# A nanobody on the helical surface of a bacterial SHSP domain protein

The surface that this nanobody covers is a largely nonpolar helical patch bordered by loops rich in lysine and arginine. It belongs to a bacterial SHSP domain-containing protein. All structures and binding effects described here are inferred by computation, and none has been observed in an experiment.

Target: MAFEKFVPPQAAGTRPRATIRPSGLISFDAASVVAFGLESVKFAILFFDKTRKIVGVKTSKKNDEEGALPLSKRRRSVSLKSPQFFHQYGLSVDESQRFEVSRDSTDGMLLINVSDVKRRRGRRPKKA

Starting nanobody: EVQLVESGGGLVQAGGSLRLSCVASGISVSTAFLAWYRQPPGNERDWVATIYLPLTGYADSVKGRFTVSRDNAKNTLYLQMNSLEPEDTATYYCWDWDNNIWGQGTLVTVSS

Residues are numbered sequentially along each chain, without an antibody numbering scheme. In the starting model, the binder's CDR1 and CDR2 gather around target V34, while CDR3 lies against target V33, E39 and R76. The framework also takes part: its W47 rests on target F36 and G37, and its acidic residues pair with target K61 and K62.

Every mutation is in the binder. Each variant is built from, and compared with, the best design up to that point, called the template.

## CDR2 and the helical patch

L55Y is predicted to be strongly deleterious. In the template, binder L55 nestles against target T14, A30, A31 and V34, whose small side chains offer a mostly nonpolar seat. With tyrosine, the nanobody cannot be placed reliably on the target. A long, rigid ring ending in a hydroxyl may fit this seat less well than a flexible leucine.

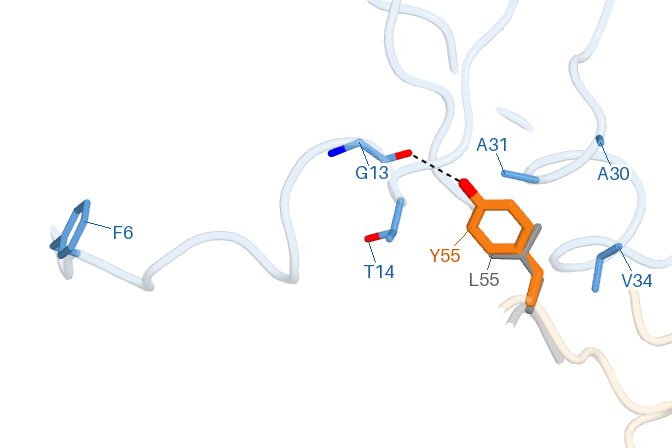
L55Y beside target T14, A30, A31 and V34, with the old side chain in gray, the new one in orange and target residues in blue. Here and below, any dashes link polar atoms that lie close in one sampled model; the description keeps to bonds found in a majority of the models.

For Y52P, L55R and D98I together, the predicted effect is sharply negative. Binder Y52 lies against target R76 and hydrogen-bonds to it, and binder D98 forms a salt bridge with the same arginine. Proline and isoleucine can reproduce neither polar interaction, while arginine at 55 brings charge to a nonpolar site. The variant has no dependable pose, and the cost cannot be divided among its mutations.

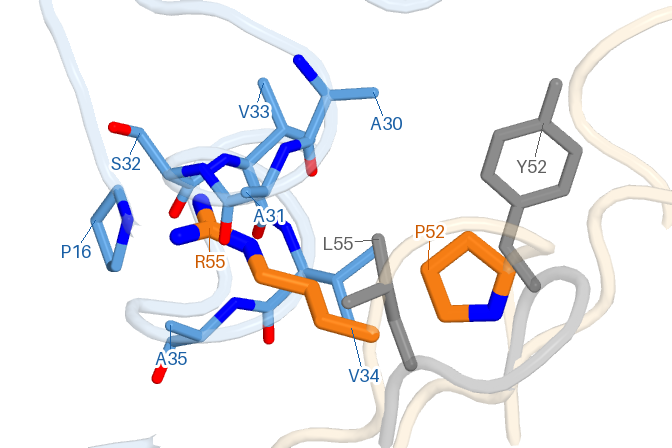
L55R and Y52P, with the variant laid onto the template's pose, near target A30, A31, V33 and V34.

Combining L55I, G57F and Y58R is expected to reduce affinity greatly. In the template, binder G57 only grazes target V34 and A35, and binder Y58 makes no lasting contact. The variant's placement is uncertain. Phenylalanine may need room that glycine never did, or isoleucine may branch too near the backbone for the leucine's seat, but neither is tested alone here.

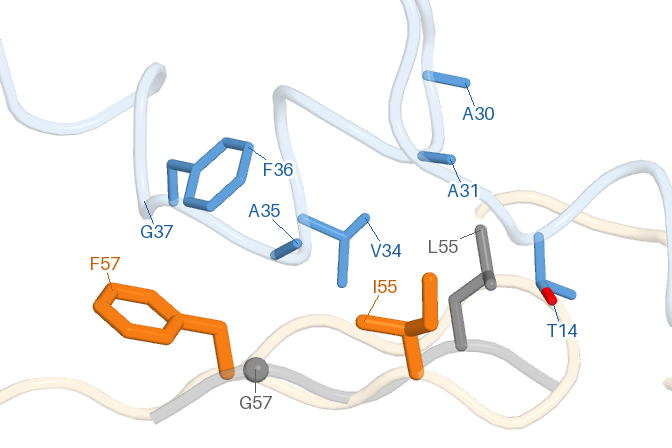
L55I and G57F near target T14, A31, V34 and A35.

## The aromatic residues of the three loops

Y52W, P54E and W97F, made together, are predicted to be strongly beneficial, and all three pass into the template. Where binder Y52 contacted target R76, W52 gives up the hydrogen bond but spreads across A30, V34 and R76. Binder E54 brushes target Q10 and T14, whereas the proline had no steady partner. At binder position 97, the smaller ring keeps target E39 but leaves V33 and R76. Binder Y58 also gains a backbone hydrogen bond to target R103.

Wider coverage of the nonpolar patch by the indole of W52 is a plausible source of the gain, although this variant cannot separate the three contributions.

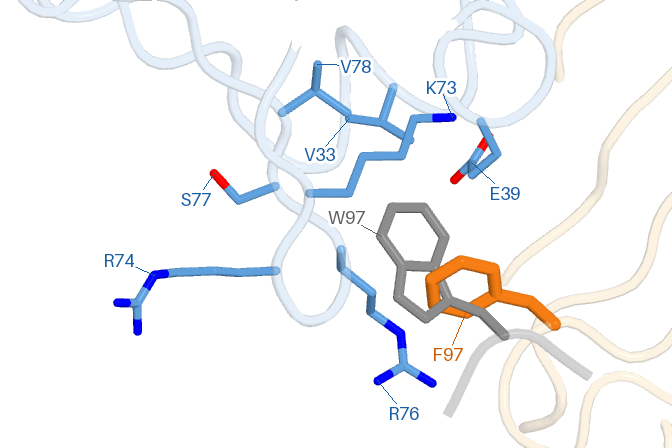
W97F with target V33, E39 and R76 among the surrounding residues.

The predicted effect of G57W is strongly negative. The binder's glycine sits at the edge of target V34 and A35, and with tryptophan no credible complex emerges. A faint contact need not mean there is space to fill. Glycine may allow the backbone to approach the helix closely, or to adopt a shape that other residues resist.

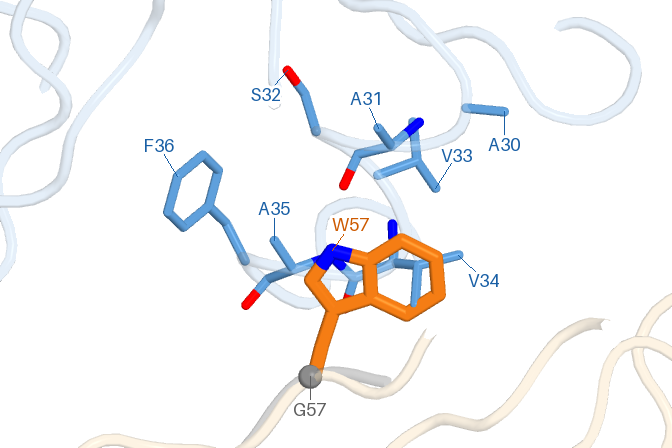
G57W, with the variant laid onto the template's pose, beside target V34, A35 and F36.

F33A is expected to reduce affinity. Binder F33 spans target V33, V34, E39 and R76, but alanine reaches only V34, and the nanobody shifts. Binder W47 trades target S40 for A35, W52 trades target R76 for T14, and L55 loses target A31. Binder T50 gains a hydrogen bond to the target's V34 backbone. These replacements apparently do not make up for the missing nonpolar bulk.

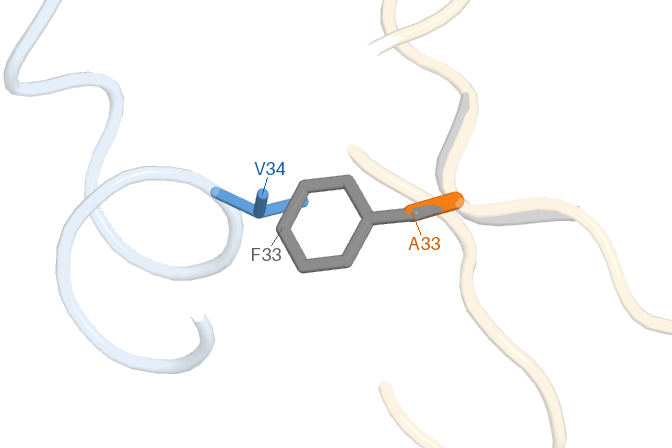
F33A beside target V34, with the previous binder laid onto the new pose.

W52Q is predicted to be highly deleterious. The binder's indole covers target A30, V34 and R76, while the glutamine variant has no well-defined position on the target. Glutamine can form hydrogen bonds, but it lacks the broad, flat surface that this site appears to favor.

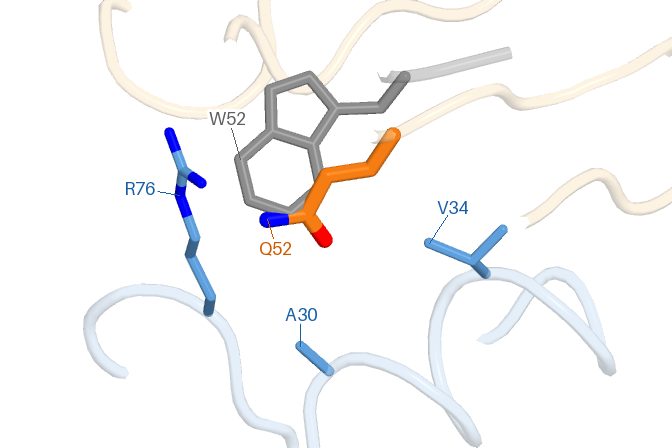
W52Q near target A30, V34 and R76.

Y58F is predicted to be essentially neutral, and the template keeps its tyrosine. Both residues hydrogen-bond to target R103 through the binder's backbone, so removing the side-chain hydroxyl leaves that bond intact. Binder D60 comes to rest against R103 as well, with no evident benefit.

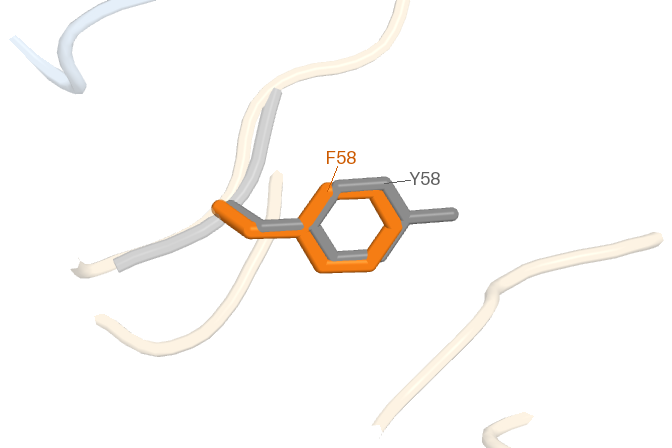
Y58F, with no target residue close enough to be drawn.

## The CDR2 segment beside target V34 and A35

A large negative effect is predicted for L55F, G57M and Y58D in combination. Binder L55 now lies on target T14, A31 and V34, with G57 skimming the helix and Y58 bonded to target R103. An aspartate near that arginine might seem attractive, but the existing bond uses the backbone, and the side chain need not point that way. With no reliable pose, crowding at binder positions 55 and 57 remains only a possible explanation.

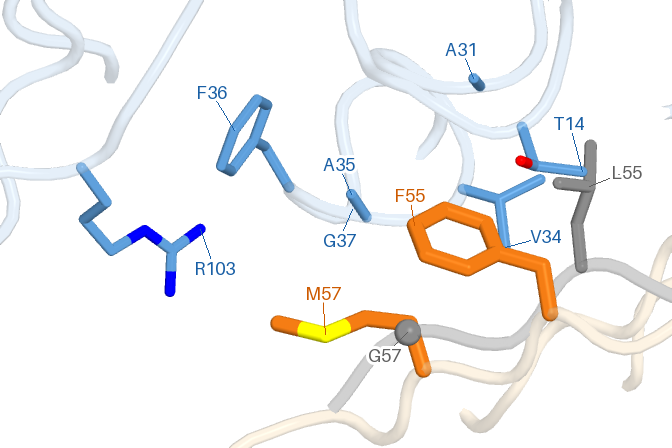
L55F and G57M near target T14, A31, V34 and A35.

The variant carrying L55Y, T56I and G57Y is expected to have much lower affinity. Binder T56, like G57, makes only glancing contact with target V34 and A35. All three mutations enlarge side chains along the helix, and the modelled arrangement becomes uncertain. The result agrees with those for L55Y and G57W alone, and says little about T56I itself.

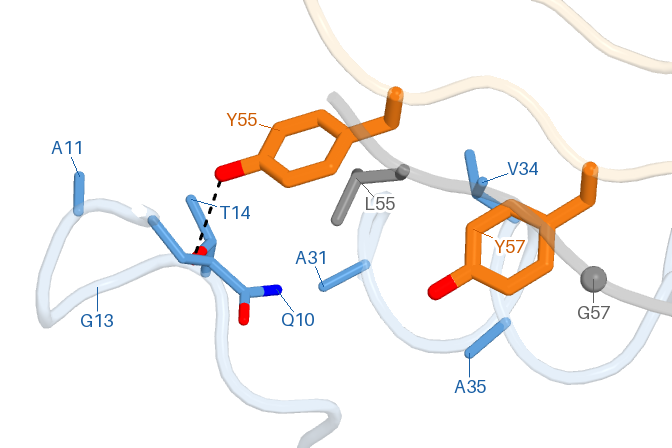
L55Y and G57Y near target T14, A31, V34 and A35.

## CDR1 and CDR3 around target V33 and R76

The predicted effect of F33I is positive, and isoleucine is carried forward. Binder I33 keeps target V34 and R76 but gives up the phenylalanine's contacts with V33 and E39. Binder F97 picks up target V33, while W52 loses target R76.

Taken with F33A, this suggests that the position needs nonpolar bulk but not a ring. Isoleucine may fill enough of the space while letting neighboring F97 settle against the helix. A residue with fewer contacts of its own can thus improve the predicted interface.

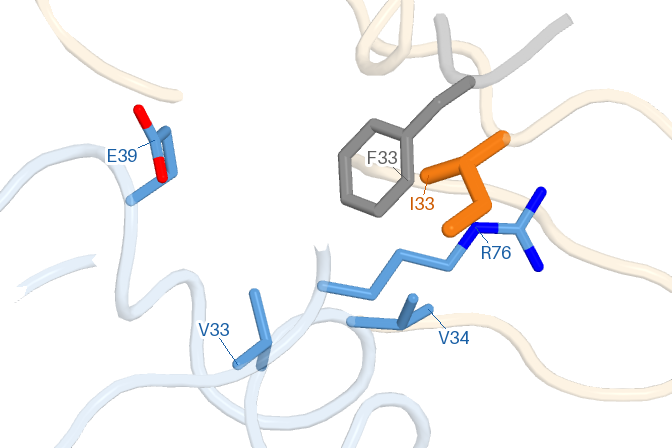
F33I among target V33, V34, E39 and R76.

F97G is predicted to be deleterious. The binder's ring lies across target V33, E39 and R76, and glycine holds none of them steadily. Binder T31 gains a backbone hydrogen bond to target R76, and binder D98 a salt bridge to target R75. These exposed polar links seem a poor exchange for a ring that can cover both the valine and the carbon chains of the charged residues.

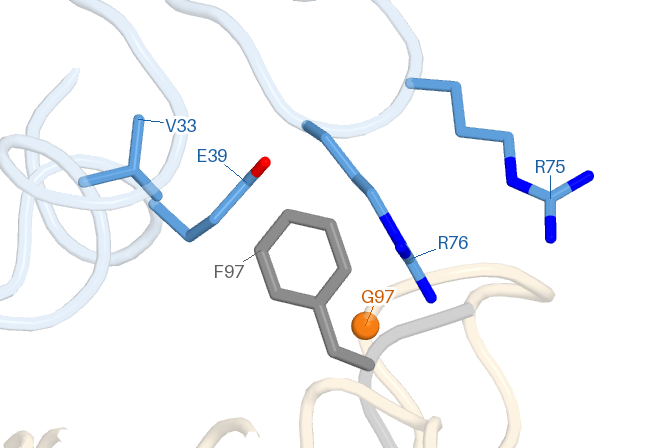
F97G near target V33, E39, R75 and R76.

## The binder's contacts with target V34

Restoring the original tyrosine with W52Y is expected to reduce affinity markedly. In the template, binder W52 rests on target A30 and V34, and with tyrosine the pose is no longer trustworthy. This isolates one of the three mutations adopted together earlier and shows that the current design depends on it. Since glutamine also scores as deleterious, the larger nonpolar face of the indole is the likely advantage.

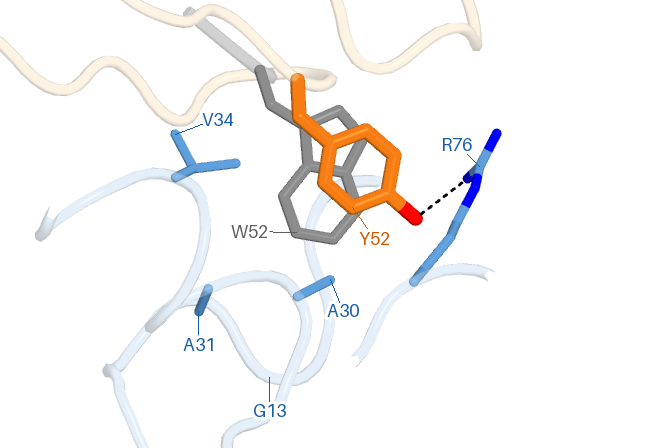
W52Y near target A30, A31, V34 and R76.

For T50I, the predicted effect is strongly negative. Threonine and isoleucine both touch target V34, but binder W47 loses its contact with target F36. The change may disturb the neighboring framework packing, though the contacts scarcely account for so large a penalty.

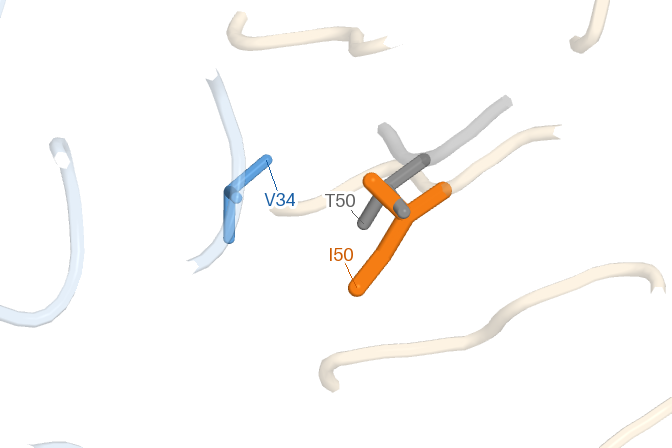
T50I beside target V34.

Together, I33A, W52Y and L55E are predicted to be severely deleterious. In the template all three binder positions meet target V34, with L55 also covering A31 and A35. The variant shrinks two of these side chains and puts a charge on the third, and it yields no convincing pose. W52Y alone carries a large penalty, so the other mutations cannot be judged separately.

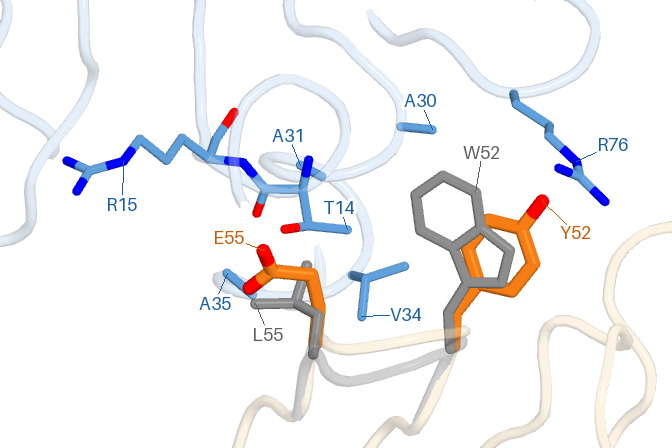
W52Y and L55E, with the variant laid onto the template's pose, near target A30, A31, V34 and A35.

A steep fall in affinity is expected from L55E, G57V and D98I. Glutamate replaces the binder's leucine on the nonpolar patch, valine adds a branch where glycine skims the helix, and isoleucine cannot keep the salt bridge to target R76. The binder's position is left unresolved, and any of the three could contribute.

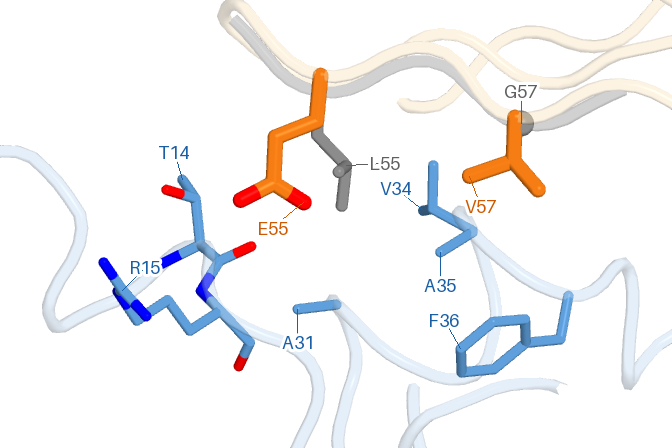
L55E and G57V, with the variant laid onto the template's pose, near target A31, V34 and A35.

## Polar groups in CDR2 and CDR3

The combination of T56S, F97D and D98F has a large negative predicted effect. Binder T56 has only a slight contact with target A35. The CDR3 mutations swap the order of ring and acid, so that aspartate replaces the ring beside target E39 and phenylalanine replaces the charged partner of R76. Repulsion and a lost salt bridge are reasonable suspects, but the pose is too uncertain to confirm either.

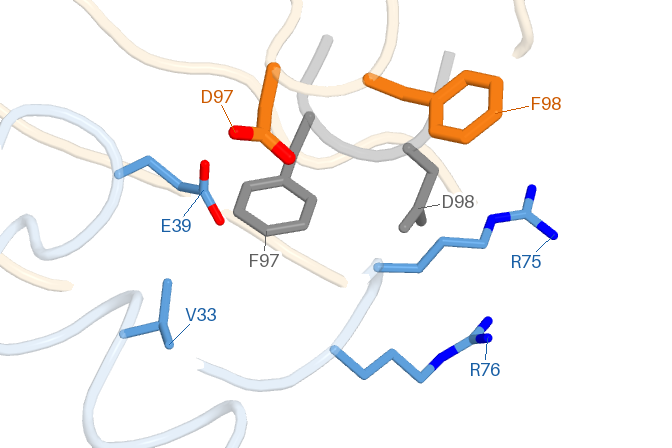
F97D and D98F near target V33, E39, R75 and R76.

T50V is expected to reduce affinity substantially. Binder T50 lies against target V34, and the valine variant finds no secure placement. Valine has nearly the shape of threonine, so bulk alone cannot explain the results at this position. Both valine and isoleucine lack the hydroxyl, which may therefore matter. It bonds to target E39 in the starting model, but no such bond appears in this template, so its role is unresolved.

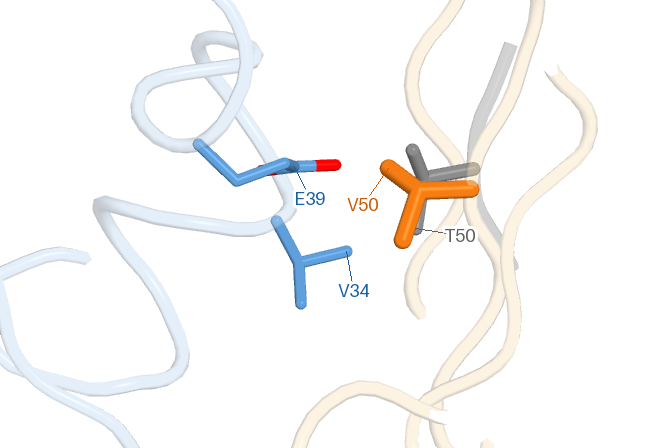
T50V near target V34 and E39.

## The whole interface

The best design carries F33I, Y52W, P54E and W97F. It is expected to have much higher affinity than the starting nanobody, and its interface is modelled with confidence.

Final nanobody: EVQLVESGGGLVQAGGSLRLSCVASGISVSTAILAWYRQPPGNERDWVATIWLELTGYADSVKGRFTVSRDNAKNTLYLQMNSLEPEDTATYYCWDFDNNIWGQGTLVTVSS

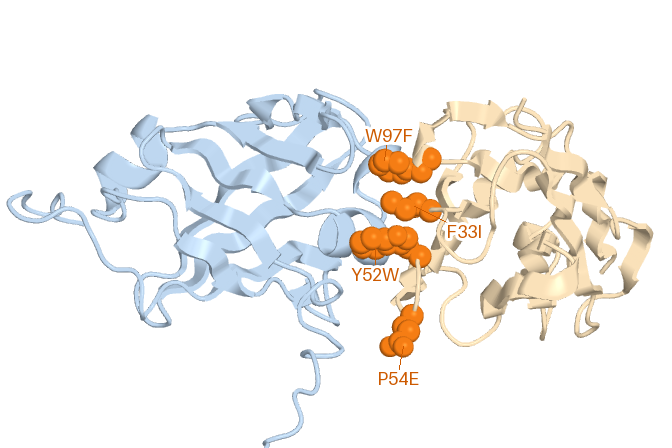
The final complex, with the target in pale blue, the binder in pale orange and the side chains that differ from the start as orange spheres.

The predictions favor a close nonpolar fit around target V34. On the binder, this means a medium-sized hydrophobic side chain such as isoleucine at 33, tryptophan at 52, leucine at 55 and threonine at 50. A ring at binder position 97 is preferred to glycine for covering target V33, E39 and R76, while position 58 accepts tyrosine or phenylalanine.

Around this core, binder W47 rests on target F36, G37 and S40, and binder W95 on target E39. Binder D46, D60 and D98 pair with target K61, R103 and R76, respectively, although binder K63 also brings a like charge near R103. These contacts recommend an acidic rim, but none is tested by a single mutation.

The predictions disfavor alanine at binder position 33, tyrosine or glutamine at 52, tyrosine at 55, and valine or isoleucine at 50. Glycine is the safest choice at 57, and charge at 55 is best avoided, though the evidence for the latter comes only from combined mutations. Overall, the models prefer side chains that match the shape of the helical patch, with charged groups kept at its edge.